Interviewer: The target is a DUF5405 domain-containing protein from Bacteroidota: MEYNGQQNSVVIDRWKTEHGSVYAIKTEKKDIFYVRSPKIQEIEAYQPLLQQSKFITYNIGLFKTCYLGGAPVPNDEATLKSIATQMMKTVEVVVSEVEKL

The starting antibody Fv, numbered sequentially along each chain, is: VH: EVQLVESGAEVKKPGSSVKVSCKASGYTFITYVTHWVRQAPGQGLEWMGGILPKNDKTYYAQKFQGRVTITADESTSTAYMELSSLRSEDTAVYYCARELKNPPYGMDVWGQGTTVTVSS VL: QSALTQPASVSGSLGQSVTISCTGTSSDDGDNYVFSWYQQHPGKAPNLMIYETNRASGVSNRFSGSKSGNTASLTISGLQAEDEADYYCSSLVSATKWVFGGGTKLTVL

Folding the sequences together gives this model.
């Protein structure tokens, strides 16, 4: 087993059927986290945090909203910040494409 | 507190239809898949299909495609299974069951079953 | 396509251990099965015992589950009279499909 929290392909395919795009976030500690893309309404709900310069809180909030499964959501703040930041790199691409509609 | 309550027993004639209800309580119904599983007398469990109301997704076993319709009423937290063109071999207990979510590793809450008898 | 094979029956004496197997029979991709186990007493609904290798809430630690390749095993230790029941395995076998094994009747001698 390569990563803690790794899911079978049948589970990942099920998540793709339910949510569309599914992304895996892999860490140096060999944890894997699965997330879906945030919806526009979810991004908009968190926008006031960005206007208050609460970037870490924004990223973590969206990560928890989009988390599907894998390794348990970490309590360690530095790890959680890193995972959420990695997800947001993916979200930025997805948000651009959604807005093109 | 989490529970699924099914409608009462039914006696039906061949060629007719039956609609079984499954009312959920104690949890956020629309975010879980609700399955229908039947069991003929003396036989094993047979998956029929399921519904995820929040995503408007319905799943059907190939065997029942075209005869089964699974729906949900979000306002009453109730799932329905309708089986048409009934035959004697459709005599069974019909269960509803909630799927664990994220990951969907199994069905953790079951209704107590609805007996449907198809006889002429 | 996908099926789950269980023995029709198993037996064991009070206080002993038994193991019930469940084997997927479709292609051996290894990553196609997510197993769960259900206990059913006569006239009652099935009850989730094990999902993958986890015990469901309220289930005795006498029940344990394991998985190797496309085979899952349910082990019941310290057999008691109330363990006499039918046992079913199940799996999600594609993005949208579930299957059940044929069931195993456990007799406690």
């Amino acid at each position: 087993m390569e990563y803690n929290g790794q899911q079978n392909s049948v589970v990942i395919d099920r998540w793709k059927t339910e949510h569309g795009s599914v992304y895996a976030i892999k860490t140096e500690k060999k944890d894997i986290f699965y997330v879906r893309s945030p919806k526009i309404q979810e991004i908009e709900a968190y926008q006031p945090l960005l206007q208050q310069s609460k970037f870490i809180t924004y990223n973590i909030g969206l990560f928890k909203t989009c988390y599907l499964g894998g390794a348990p959501v970490p309590n360690d703040e530095a790890t959680l910040k890193s995972i959420a930041t990695q997800m947001m790199k993916t979200v930025e691409v997805v948000v651009s494409e959604v807005e093109k509609l | 507190e989490v529970q699924l309550v099914e409608s009462g027993a039914e006696v039906k004639k061949p060629g007719s239809s039956v609609k079984v209800s499954c009312k959920a309580s104690g949890y956020t119904f629309i975010t879980y898949v609700t399955h229908w599983v039947r069991q003929a007398p003396g036989q094993g469990l047979e998956w029929m299909g399921g519904i995820l109301p929040k995503n408007d997704k319905t799943y059907y076993a190939q065997k029942f495609q075209g005869r089964v319709t699974i729906t949900a009423d979000e306002s009453t937290s109730t799932a329905y299974m309708e089986l048409s063109s009934l035959r004697s071999e459709d005599t069974a207990v019909y269960y509803c069951a909630r799927e664990l979510k994220n990951p969907p590793y199994g069905m953790d809450v079951w209704g107590q079953g609805t007996t449907v008898t198809v006889s002429s | 396509q996908s099926a789950l094979t269980q023995p029709a029956s198993v037996s064991g004496s009070l206080g002993q251990s038994v193991t019930i197997s469940c084997t997927g029979t479709s292609s051996d991709d290894g990553d196609n099965y997510v197993f769960s186990w259900y206990q059913q007493h006569p006239g009652k609904a099935p009850n989730l015992m094990i999902y993958e290798t986890n015990r469901a809430s309220g289930v005795s630690n006498r029940f344990s589950g394991s998985k190797s390749g496309n085979t899952a095993s349910l082990t019941i230790s310290g057999l008691q009279a109330e363990d006499e029941a039918d046992y079913y395995c199940s799996s999600l076998v594609s993005a949208t499909k579930w299957v059940f094994g044929g069931g195993t009747k456990l007799t406690v001698l």

Designer: All structures and effects here are computed, with each effect judged by a prediction model's interface score and nothing measured in a lab.

Interviewer: What happens with VH V33I+L52I and VL L92E+W98R together?

Designer: VH L52 rests against target E18, and VL L92 against target V10 and R14. VH V33 grazes target R14 and E18, and VL W98 grazes that same arginine. The mutant is predicted to diminish binding sharply, so the start remains our reference, the best design so far. No reliable pose emerges. Putting charges in place of hydrophobic side chains near target V10 and R14 may be responsible, but no replacement is isolated.

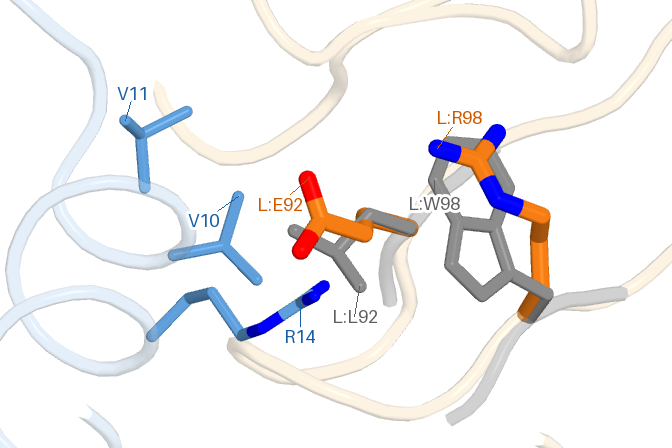
VL L92E+W98R overlaid on the reference pose near target V10, V11 and R14, with old side chains gray, new ones orange and target residues blue. Each close-up shows one of several predicted models, with close polar atoms joined by dashes; the discussion ignores those that don't recur across predictions.

Interviewer: How about VH Y105D with VL D31L+A95V+T96S?

Designer: VH Y105 hydrogen-bonds to target Q7, while VL D31 lies against target N8 and S9 and hydrogen-bonds to the serine. VL A95 and T96 touch target D13 and T17, respectively. This mutant is far inferior by the score and cannot be placed confidently. Disrupted polar contacts along target Q7 to S9 are a plausible cause.

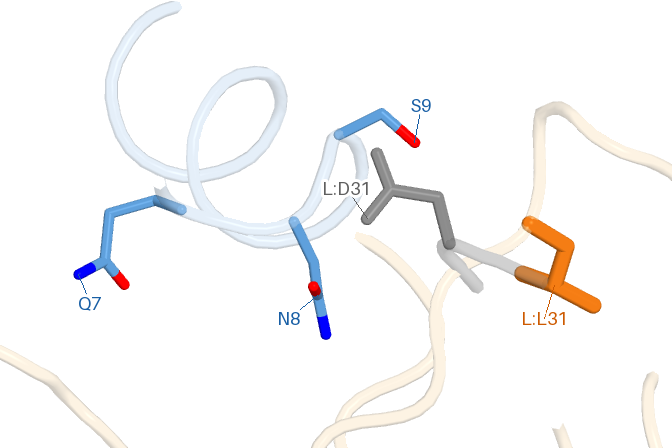
VL D31L overlaid on the reference pose beside target Q7, N8 and S9.

Interviewer: And VH V33L+Y59F+E99L with VL W98G?

Designer: VH E99 forms a salt bridge with target R14 but sits near the like charge of target E18. The other three brush target R14 or its neighbors. The combination is predicted to be harmless but no improvement, so the reference stays. The pose shifts: VH L33 and the VH T31 backbone engage target R14, while the salt bridge and hydrogen bonds to target Q7, W15 and E18 disappear. Gains and losses probably cancel.

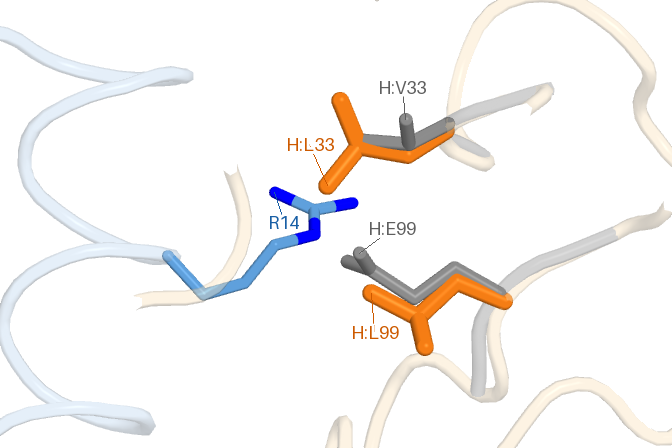
VH V33L+E99L near target R14, with the old binder overlaid on the new pose.

Interviewer: What does VH K57V do alone?

Designer: The lysine only skims target T17. Predicted affinity increases, and this mutant becomes the reference. The valine lightly touches target T17 and E18, while VH N55 gains a hydrogen bond to target H19, and VH Y59 both bonds to and leans on target R14. A shorter, uncharged side chain may let its loop settle against the target helix.

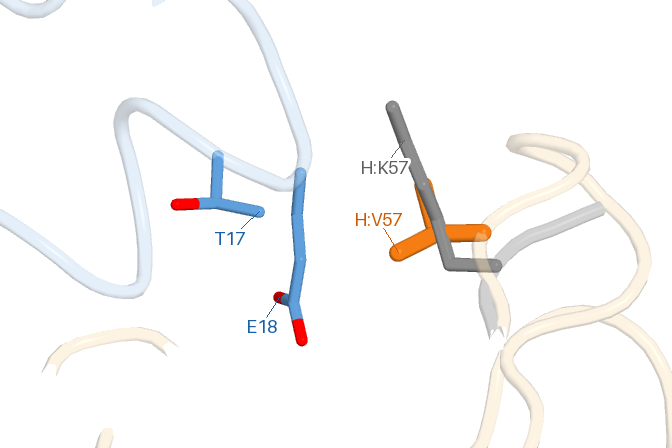
VH K57V beside target T17 and E18.

Interviewer: What comes of VH V57H+P104D?

Designer: VH V57 has those light contacts, and VH P104 lies against target R14 in the starting model. The pair is expected to reduce affinity greatly, and no dependable pose remains. Histidine may crowd the helix, or losing proline may loosen CDR-H3.

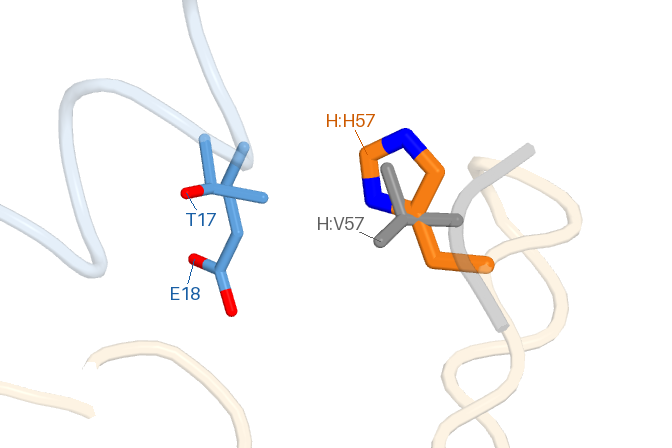
VH V57H beside target T17 and E18.

Interviewer: And VH E99W?

Designer: This replaces the glutamate paired with target R14. It is predicted to be very harmful, leaving no convincing pose. The earlier mutant with leucine here tolerates losing the salt bridge, albeit with other replacements, so tryptophan's bulk is the likelier problem.

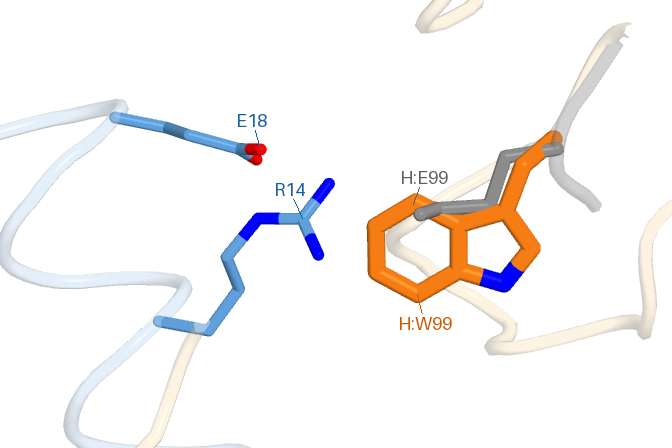
VH E99W overlaid on the reference pose near target R14 and E18.

Interviewer: How does VH N55Y+V57K+N102T with VL V34Y fare?

Designer: VH N55 hydrogen-bonds to target H19 and the E18 backbone, near where VH V57 grazes the helix. VH N102 bonds to target W15 and touches target L68, and VL V34 meets target V11. Predicted affinity decreases steeply. In a shifted pose, VH Y55 lies on target E18 and H19, VH K57 bonds to the target T17 backbone, and VL Y34 bonds to target N8. However, VH T102 has no stable partner, and VH Y59 loses its bonds to target R14 and E18. Those losses may outweigh the gains.

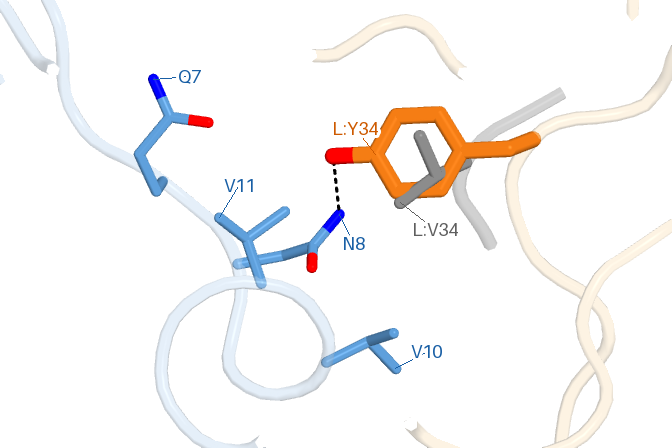
VL V34Y among target Q7, N8, V10 and V11.

Interviewer: What about VL Y33A?

Designer: This tyrosine hydrogen-bonds to target N8 through its own backbone. The mutant is far inferior by the score, with no trustworthy pose. Alanine keeps that backbone, so the contact does not explain the result. Perhaps the ring supports the shape of CDR-L1.

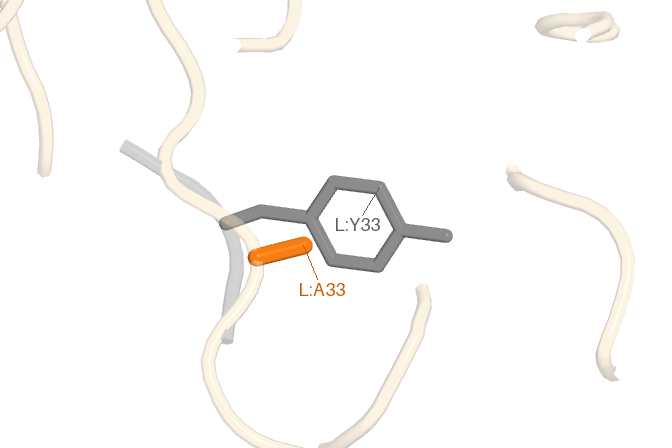
VL Y33A, with no target residue close enough to be drawn.

Interviewer: What is the effect of VH K54G+N55Y+V57K+N102R?

Designer: VH K54 has no lasting contact. VH N55 and V57 face target T17 to H19, and VH N102 meets target W15 and L68. The set is predicted to diminish binding greatly. Hydrogen bonds do form: VH Y55 to target H19 and R36, VH K57 to the target T17 backbone, and VH R102 to the target Y67 backbone. Yet VH Y59 releases target R14, and VH Y105 releases target Q7. Both mutants that restore VH K57 lose the VH Y59 contact with target R14, which makes the lysine a suspect.

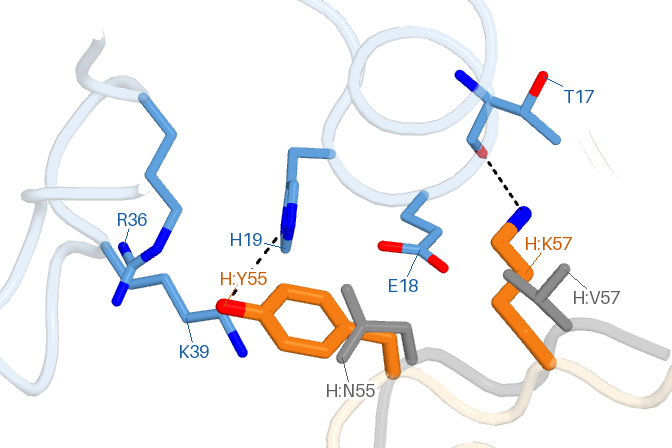
VH N55Y+V57K near target T17, E18, H19, R36 and K39.

Interviewer: And VH Y59S by itself?

Designer: The tyrosine hydrogen-bonds to target R14 and E18 and lies along the arginine. Replacing it is expected to reduce affinity severely, and the pose becomes uncertain. Serine keeps a hydroxyl but probably lacks the reach and surface of the ring, which phenylalanine retains in the earlier harmless combination.

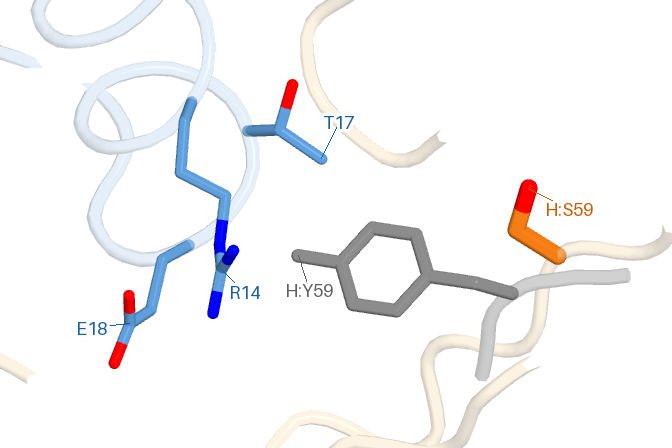
VH Y59S near target R14, T17 and E18.

Interviewer: Where does VH L52N lead?

Designer: The leucine presses against target E18. The replacement is predicted to be strongly harmful. Asparagine hardly reaches that glutamate, VH N55 loses its bonds to target E18 and H19, and VH Y59 loses its bond to target R14. Nonpolar contact with the glutamate's carbon chain seems to position the whole loop.

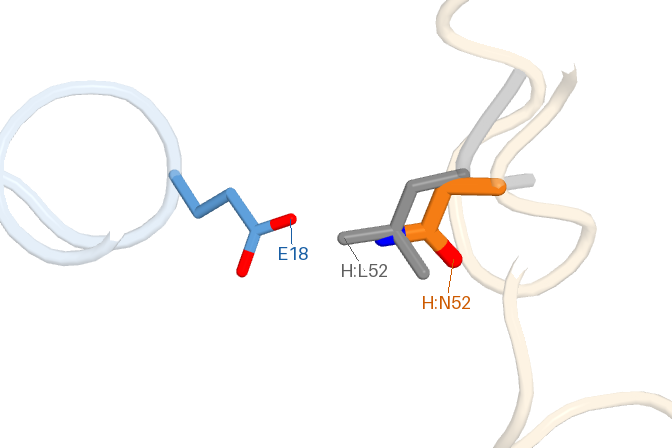
VH L52N beside target E18.

Interviewer: What of VH L52I+P103S+Y105F with VL V34P?

Designer: VH L52 contacts target E18, and VH P103 skims target Q7, V11, W15 and L68. VH Y105 bonds to target Q7, and VL V34 touches target V11. Predicted affinity decreases greatly, and the antibody has no settled placement. Removing one proline and adding another could reshape two loops. VH L52I also appears in the first mutant, but is never tested alone.

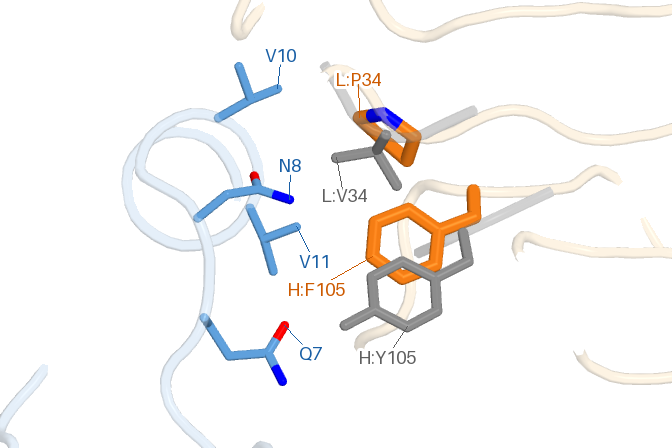
VL V34P and VH Y105F near target Q7, N8, V10 and V11.

Interviewer: How does VH N55F+N102Y compare?

Designer: VH N55 hydrogen-bonds to target E18 and H19, while VH N102 bonds to target W15 and touches target L68. The pair is predicted to boost binding and joins VH K57V in the reference. VH F55 nestles against target H19, R36 and K39, and VH Y102 against target Y67 and L68. VH K54 gains a salt bridge to target E42, although VH Y59 lets go of target R14. Broad aromatic contact probably repays the lost hydrogen bonds, but neither ring can be credited separately.

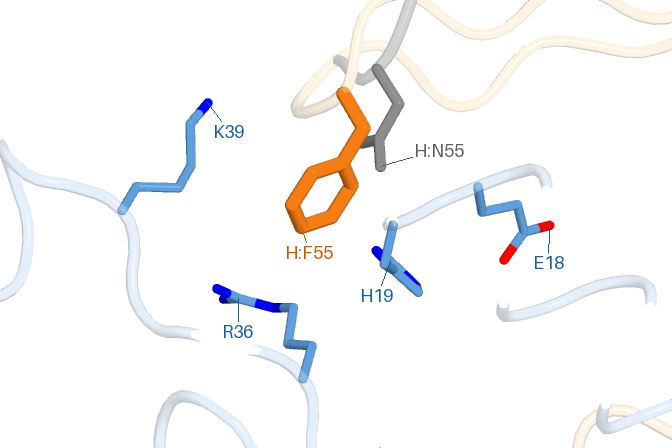
VH N55F among target E18, H19, R36 and K39.

Interviewer: What does VH K54G do on this reference?

Designer: Besides pairing with target E42, the lysine sits near the like charge of target R36, and its backbone bonds to target K39. The mutant is inferior by the score and is not kept. Glycine preserves the backbone bond but loses the salt bridge, which, perhaps with added flexibility, may explain the cost in this setting.

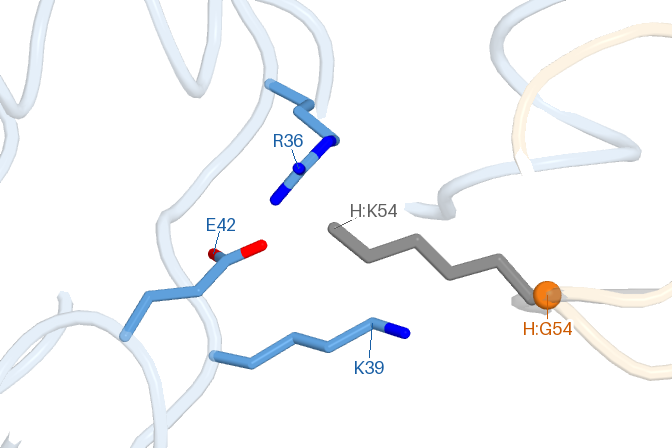
VH K54G near target R36, K39 and E42.

Interviewer: And VH I30T+K54G+L100I with VL K97T?

Designer: Only VH K54 has steady target contacts, those just described. The combination is expected to enhance affinity and becomes the reference. VH G54 keeps the backbone bond to target K39, and the other three still make no lasting contact. VH P103 now rests on target Q7 and W15, and VH Y105 trades its bond to target Q7 for contact with target R14. Since the glycine alone is unfavorable, something among the other replacements apparently compensates, possibly by repositioning CDR-H3.

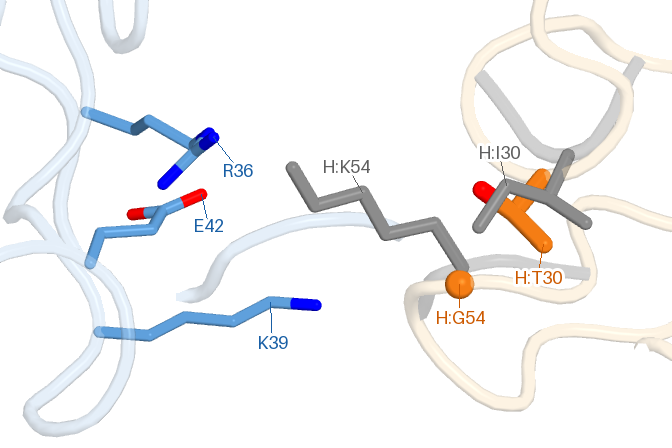
VH I30T+K54G with target R36, K39 and E42.

Interviewer: Which design is best overall?

Designer: This last one, far superior to the start by the score and with a confidently modelled interface. It carries VH I30T+K54G+N55F+K57V+L100I+N102Y and VL K97T: VH: EVQLVESGAEVKKPGSSVKVSCKASGYTFTTYVTHWVRQAPGQGLEWMGGILPGFDVTYYAQKFQGRVTITADESTSTAYMELSSLRSEDTAVYYCAREIKYPPYGMDVWGQGTTVTVSS VL: QSALTQPASVSGSLGQSVTISCTGTSSDDGDNYVFSWYQQHPGKAPNLMIYETNRASGVSNRFSGSKSGNTASLTISGLQAEDEADYYCSSLVSATTWVFGGGTKLTVL

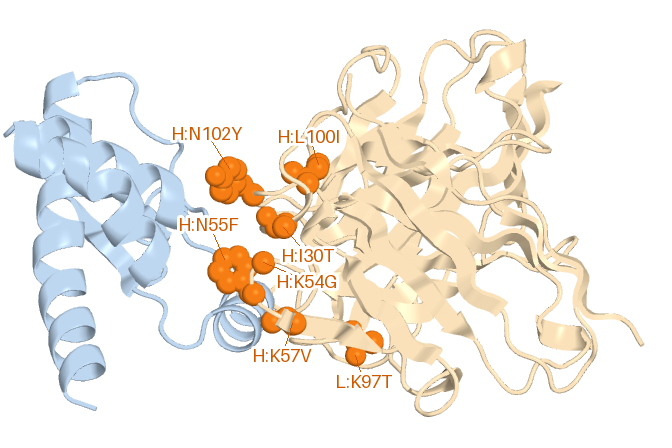
The whole final complex, with the target pale blue, the binder pale orange and side chains that differ from the start as orange spheres.

Interviewer: What does this target want from a binder?

Designer: The predictions favor close coverage of the target helix from V10 to H19. Around target E18, that means leucine at VH 52, a small nonpolar side chain at VH 57 and an aromatic at VH 59. Target R14 pairs with VH E99 and is flanked by VH Y105, VL L92 and VL W98. Aromatics at VH 55 and 102 are favored together, reaching target R36 and K39 on one loop and Y67 and L68 on another. VL Y33 is worth keeping, although it bonds through its backbone.

The predictions argue against asparagine at VH 52, lysine at VH 57, great bulk at VH 99, and small residues at VH 59 or VL 33. Glycine at VH 54 is favored only with its accompanying replacements. New charges at VL 92 and 98 or VH 104 and 105 also look risky, though that evidence comes only from combined replacements.